# A minibinder against an IS200-like transposase domain

The target was a transposase IS200-like domain-containing protein from the Patescibacteria group. Its binding site combined strands bearing histidines and basic residues with helices and loops rich in aromatic side chains.

Target sequence: MGIRNIIFSEGEFYHIYNRGTDKRIIFDEKRDYLRFITLLYLCNNTEKIHINEYAKKGFNLLSLLKVQKENTLVEIGAYCLMPNHFHLLIREKVEGGISNFMQKLATAYSMYYNSKYQRTGSLFEGKFKATHVAKDNYLEYLFAYIHLNPVKLIDSKWKENGIKDKKKTKKFLENYEYSSYLDFIGKNNRIEEKILDGKNFPNYFETFEEFNKFVDEWLSFEEEK

Starting 63-residue minibinder: MDIDDVDQEDVLEVLDAGFAAQPEAKKLKRSVTLVVKTKSGKRYRIQMSPRGILRPLEELPEQ

In silico complex, binder last:
Amino acid sequence: MGIRNIIFSEGEFYHIYNRGTDKRIIFDEKRDYLRFITLLYLCNNTEKIHINEYAKKGFNLLSLLKVQKENTLVEIGAYCLMPNHFHLLIREKVEGGISNFMQKLATAYSMYYNSKYQRTGSLFEGKFKATHVAKDNYLEYLFAYIHLNPVKLIDSKWKENGIKDKKKTKKFLENYEYSSYLDFIGKNNRIEEKILDGKNFPNYFETFEEFNKFVDEWLSFEEEK
Amino acid sequence: MDIDDVDQEDVLEVLDAGFAAQPEAKKLKRSVTLVVKTKSGKRYRIQMSPRGILRPLEELPEQ
Repeated sequence: MGIRNIIFSEGEFYHIYNRGTDKRIIFDEKRDYLRFITLLYLCNNTEKIHINEYAKKGFNLLSLLKVQKENTLVEIGAYCLMPNHFHLLIREKVEGGISNFMQKLATAYSMYYNSKYQRTGSLFEGKFKATHVAKDNYLEYLFAYIHLNPVKLIDSKWKENGIKDKKKTKKFLENYEYSSYLDFIGKNNRIEEKILDGKNFPNYFETFEEFNKFVDEWLSFEEEK
Repeated sequence: MDIDDVDQEDVLEVLDAGFAAQPEAKKLKRSVTLVVKTKSGKRYRIQMSPRGILRPLEELPEQ
């Protein structure tokens, strides 16, 4: 296990990401995504939660987001799960919070995945990656990047060639369950919203309309050479 | 290619270079393309739009 050399500072923002070893798929089916999403909530806690005990009792995984938490480690502003990687936008809430949270998350998910699919060895490509996001324009860019990442699942070259079908793309994003996009458009009022704690993040979007305008601007971008 | 394909040690330099080019993109009213050579020695072709959309396009071969 490698040692991360990045020092996280309390109150600062970080883009956190990792992917499967050799770019492998790490979410094979809906239940795998839901497991990771549930862990985003449960691992953000100073206390241990043994999710396997609840899952074996026939619990709906998302009902575990009703578990009370008193002491969180980080503040999650956005997330996106892709088939072979994930992105988080996180604020360090307590000293060592991000490192503790990510260790719990990666360990718990890797154990689940390896047991389910009868694997041994590392699931993720080394330690998670982190970028300190000290500037507003970087943070705003990453916020859009994270939420629009799933577009490449239906239009793999959209960042290079522009959007082929804006209506189809927005419909796809409005149905993509595995990112925080749905919580920012306010259309689903879903329990996964409890994962997010954006109070201390810059308020780029005061209204639903402002977020939609932001998304529309990104989807309407045309490359000029 | 996108930002998560950029080596972690290079990401901030890529962001810095890209956003430093945004004023020129705004002035020209079109995206600009540039090559960034980071301290690691890797070279990236990147694009910056007037609106602040940064797109890593490719990693260039070592030369």

All structures and binding effects here were computed and would need confirming by experiment. Each candidate was made from the working design, the best so far, and its substitutions, always in the binder, were kept only where stated.

## The N-terminal loop and helix 1

The binder with D4N in the N-terminal loop and F19S in helix 1 was predicted to underperform the starting design by far. D4 had hydrogen-bonded to target H87, and F19 had rested against target N137, Y138 and Y141. The candidate could not be placed reliably. Losing the phenyl ring plausibly hurt, but the substitutions were not separated.

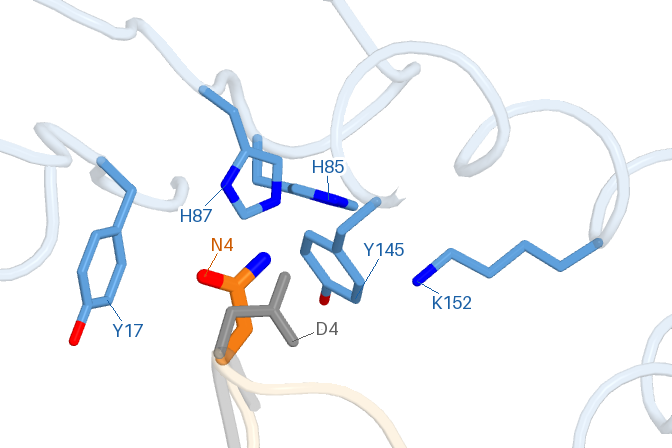
D4N with target Y17, H85, H87, Y145 and K152, showing the old side chain in gray, the new in orange and target residues in blue. Throughout, dashed lines are the polar contacts of just the one model drawn; only those that persist from model to model count as bonds in the text.

With I3Y in the loop and L54M in strand 3, the binder was expected to bind far less avidly. I3 had touched target Y145, while L54 had met target Y141 through packing and a backbone hydrogen bond. No dependable complex emerged. Either longer side chain may have fitted poorly against its tyrosine.

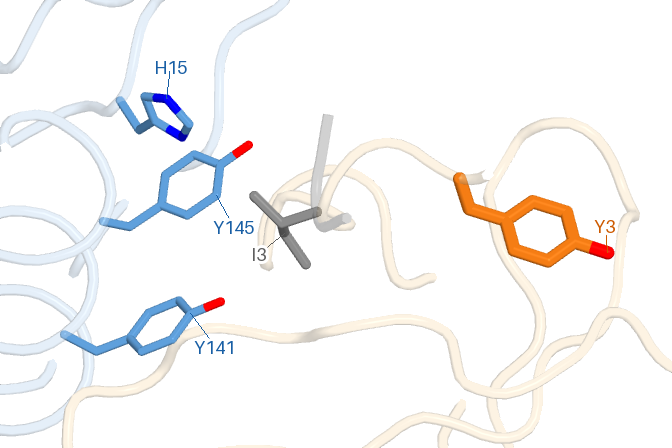
I3Y laid onto the earlier pose, with target H15, Y141 and Y145.

Incorporating L15M in helix 1 left predicted affinity about the same. Methionine lay against target Y138 and Y141 as leucine had, suggesting that either hydrophobic side chain could cover these rings.

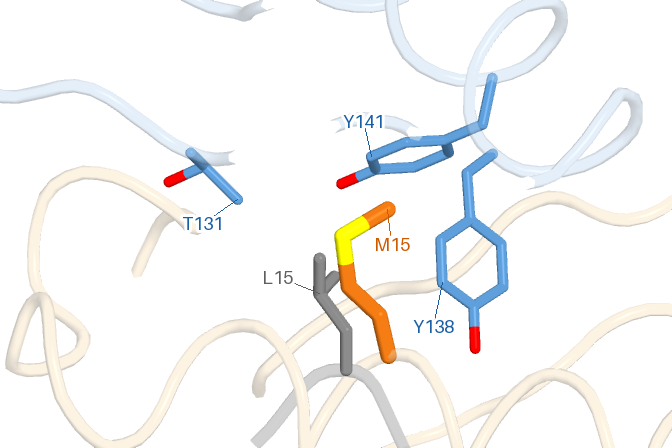
L15M with target T131, Y138 and Y141.

The binder bearing Q8E and L15M, both in helix 1, outperformed the starting design in the predictions and became the working design. E8 kept glutamine's contact with target K129 and its hydrogen bond to the target A130 backbone. M15 now also reached target L142, although binder D16 lost its backbone hydrogen bond to target Y138. Since L15M alone had been neutral, the gain probably came from Q8E or the pairing, perhaps because a negative charge suited the neighbouring lysine.

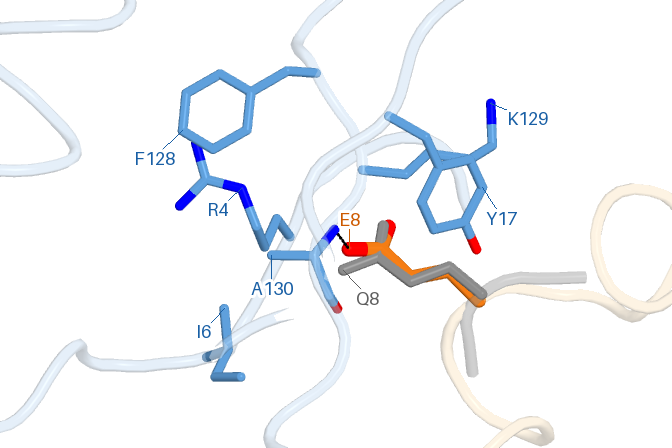
Q8E with target R4, I6, Y17, F128, K129 and A130.

The binder with E8D and V11R in helix 1 was computed to underperform the working design. The shorter D8 still touched target K129 but lost the bond to target A130, and R11 only grazed target T131, where valine had nestled. Binder D16 regained its backbone bond to target Y138. Reduced reach, a long cation near a basic surface, or both could explain the decline.

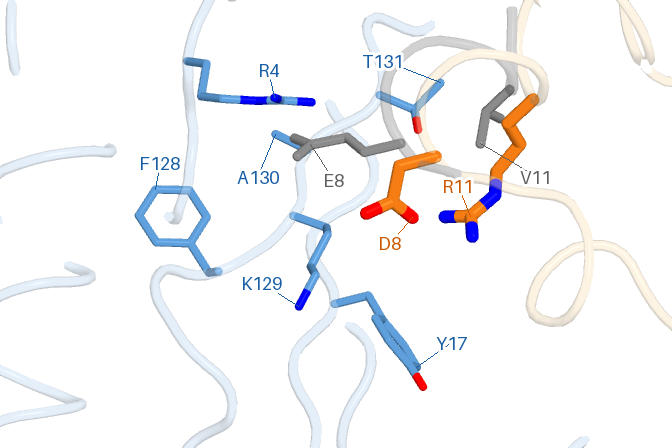
E8D and V11R with target R4, Y17, F128, K129, A130 and T131.

## Strand 3, with the helix and loop

With D16M in helix 1 and R55K in strand 3, the binder was expected to bind far less avidly. D16 had hydrogen-bonded to target Y138. R55 had lain against target K159 and F221 and bonded to the K159 backbone. The candidate found no trustworthy placement. Methionine lacks the carboxylate and lysine the broad guanidinium group, so either polar contact may have suffered.

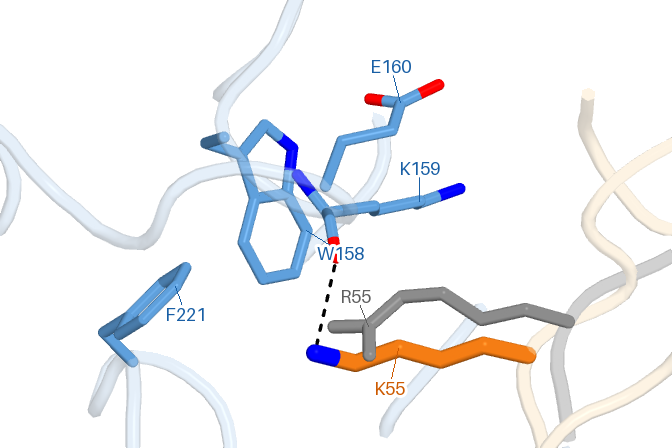
R55K with target W158, K159, E160 and F221.

Incorporating I3L in the loop and P56V in strand 3 boosted predicted affinity, and both were carried forward. L3 leaned on target Y145 as isoleucine had, and position 56 had no consistent target contact before or after. The contacts did not explain the gain. Valine generally suits strands better than proline, but neither substitution was tested alone.

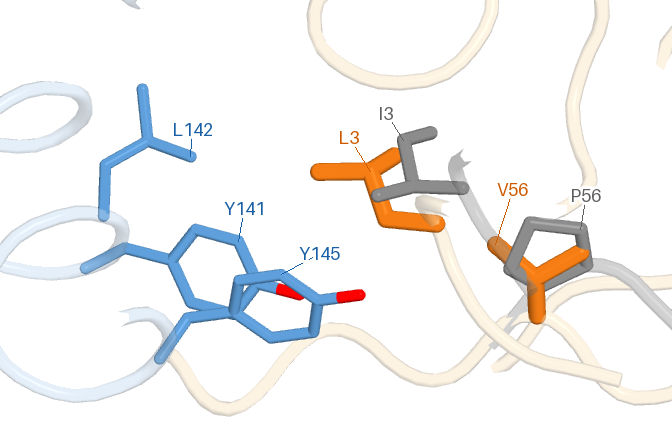
I3L and P56V with target Y141, L142 and Y145.

The binder bearing E59Q in strand 3 fell far below the working design in the predictions. E59 had made no lasting contact with the target, yet the candidate could not be positioned with confidence. The contacts offered no explanation, though the charge may have mattered to the binder's fold or overall electrostatics.

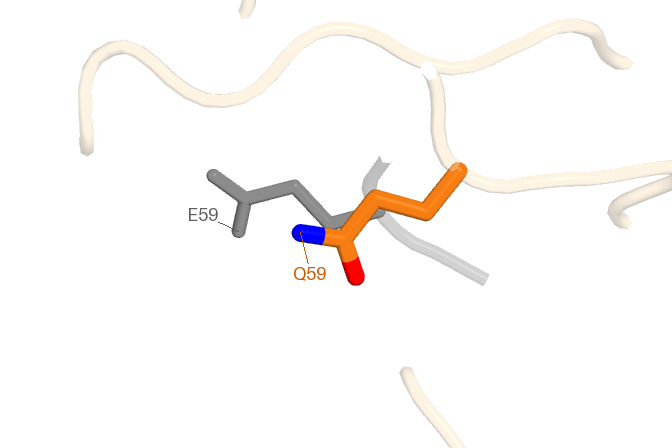
E59Q laid onto the earlier pose, with no target residue close enough to draw.

The binder with L54N in strand 3 was predicted to underperform badly. L54 had held target Y141 through packing and a backbone hydrogen bond, whereas N54 gave no reliable complex. Asparagine offers the same backbone groups, so the likely loss was leucine's nonpolar surface or its support of the strand.

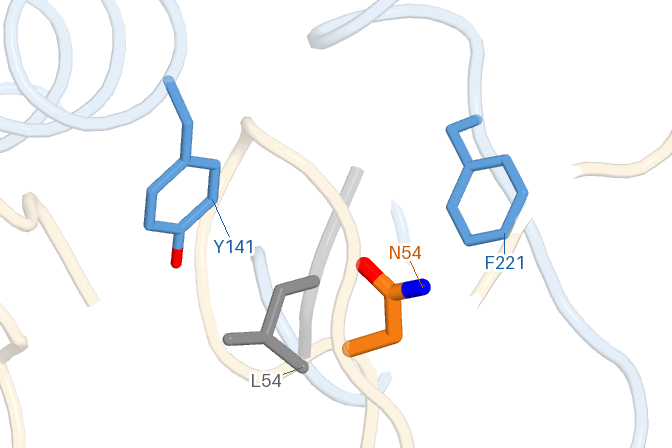
L54N laid onto the earlier pose, with target Y141 and F221.

With L12F in helix 1 and L54V in strand 3, the binder was expected to bind far less avidly. V54 preserved both interactions with target Y141. L12 had sat against target T131 and Y138, but F12 merely brushed target H132. Binder M15 lost target L142 and binder D16 lost a hydrogen bond to target Y138, while binder F19 gained target N137. This suggested that the bulky ring disturbed the helix, although a cost from valine could not be excluded.

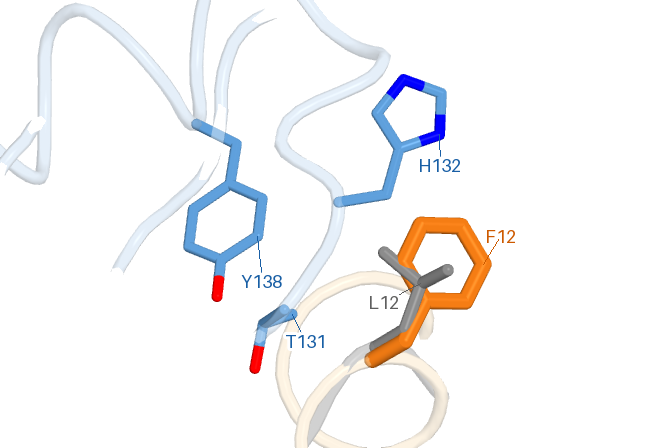
L12F with target T131, H132 and Y138.

## The loop facing the target's strands

Incorporating D4H in the loop and V11D in helix 1 sharply reduced predicted affinity. D4 had hydrogen-bonded to target H87 and Y145 and lain against Y145, whereas H4 found no stable partner. D11 exchanged valine's contact with target T131 for salt bridges to target R19 and K23, and the binder sat differently. The new ion pairs apparently did not make up for the arrangement they replaced.

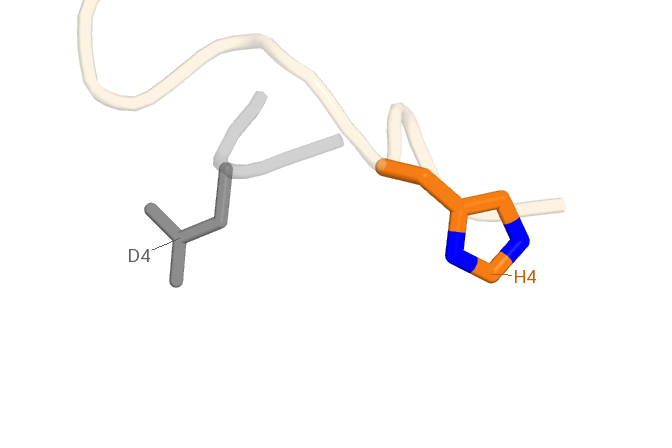
D4H with the old binder laid onto the new pose and no target residue close enough to draw.

The binder bearing D4M in the loop outperformed the working design in the predictions and replaced it. Methionine gave up aspartate's hydrogen bonds and settled against target Y17, R19, H85 and H87. Aromatic faces and an arginine's aliphatic stem can form a good seat for a flexible nonpolar chain, which here seemed worth more than the polar bonds.

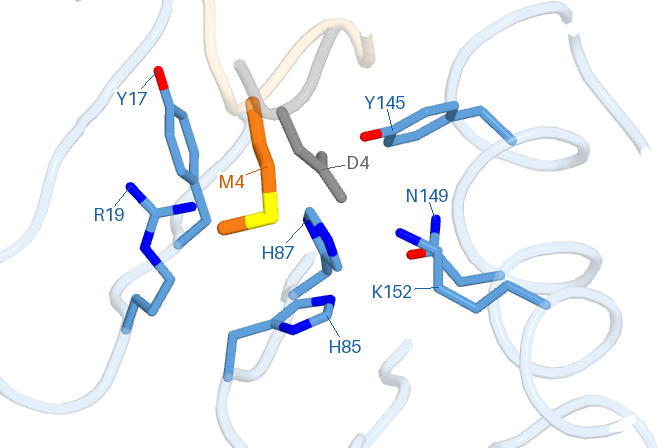
D4M with target Y17, R19, H85, H87, Y145, N149 and K152.

## Around the target's aromatic surface

The binder with R30Y in a loop and Q47H in strand 2 was computed to underperform by a wide margin. R30 had no persistent target contact, while Q47 had rested on target F221. No credible placement was found, leaving open whether that contact or the binder's own structure had suffered.

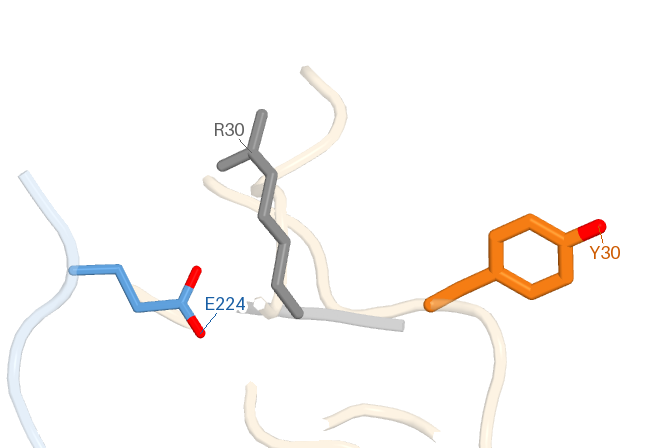
R30Y laid onto the earlier pose, with target E224.

With L3F in the N-terminal loop and F19S in helix 1, the binder was expected to bind far less avidly. F3 still met target Y145, but S19 gave up phenylalanine's contacts with target Y138 and Y141 and scarcely reached target N137. As in the earlier F19S candidate, lost aromatic packing was the likely cause, though it was not isolated.

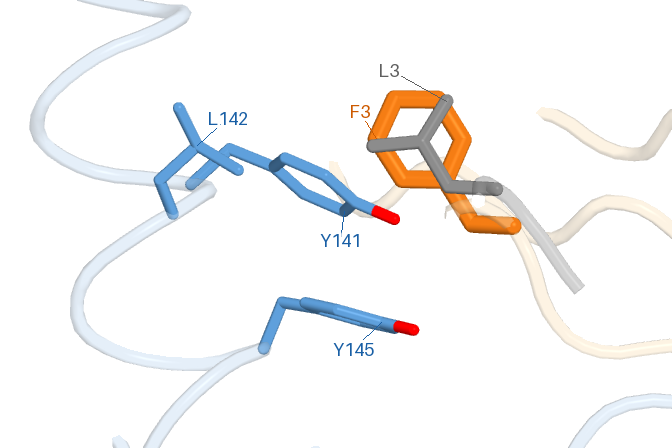
L3F with target Y141, L142 and Y145.

Incorporating L12Y and D16F in helix 1 greatly reduced predicted affinity. L12 had by now only skimmed target T131 and H132, and Y12 gained contact with target Y138. However, F16 hardly met that tyrosine and lost aspartate's hydrogen bonds to it. Binder D2 also lost its salt bridge to target K152, and binder M15 its contact with target L142. Added rings seemed a poor exchange for these interactions.

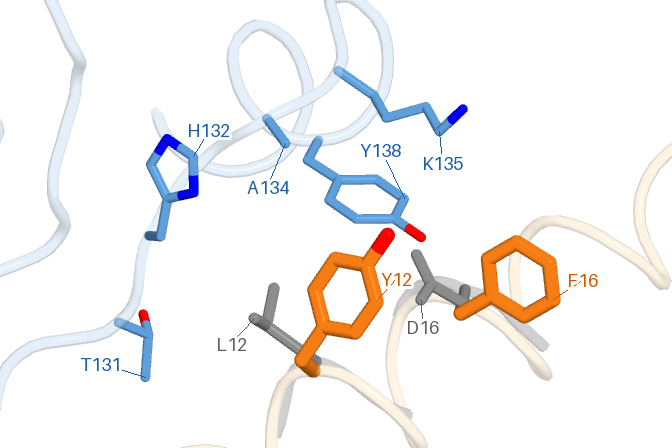
L12Y and D16F with target T131, H132, A134, K135 and Y138.

The binder bearing M15I in helix 1 and Q47H in strand 2 fell far short of the working design in the predictions. M15 had spanned target Y138, Y141 and L142, and Q47 had touched target F221. The new complex was too uncertain to interpret. Branched isoleucine may have fitted poorly, but Q47H had also appeared in another heavily disfavored candidate.

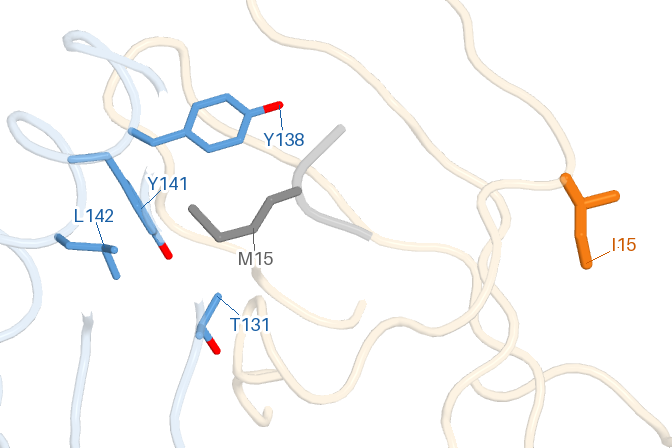
M15I laid onto the earlier pose, with target T131, Y138, Y141 and L142.

## The whole interface

The best design carried I3L, D4M, Q8E, L15M and P56V, and was predicted to bind far better than the start.

Final sequence: MDLMDVDEEDVLEVMDAGFAAQPEAKKLKRSVTLVVKTKSGKRYRIQMSPRGILRVLEELPEQ

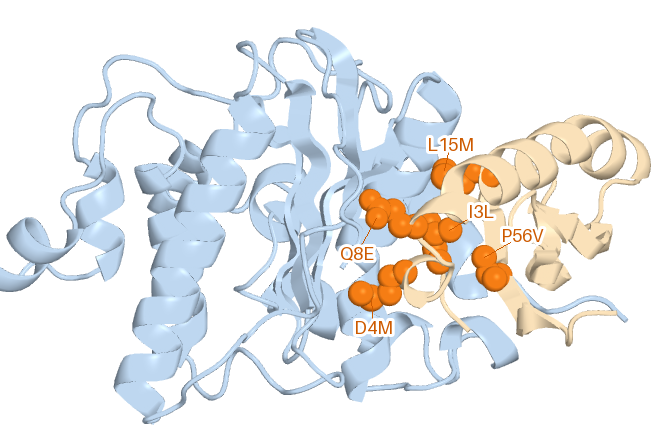
The final complex, with the target pale blue, the binder pale orange and side chains that differ from the start as orange spheres.

The predictions favored a binder that covered the target's aromatic residues with well-fitted nonpolar side chains: L3 on target Y145, flexible M4 against target Y17, R19, H85 and H87, M15 and F19 over target Y138 and Y141, I53 on target W218, and L54 on target Y141. Polar contacts framed this core. Binder D2 paired with target K152 and K159, E8 was long enough to reach the target A130 backbone beside K129, D16 bonded to target Y138, and R55 to the target K159 backbone.

The predictions disfavored asparagine at binder position 54 and glutamine in place of E59. With less certainty, because these substitutions came in pairs, they also argued against aromatic residues at 3 and 12, charge at 11, a shorter acid at 8, nonpolar residues at 16, serine at 19 and histidine at 47.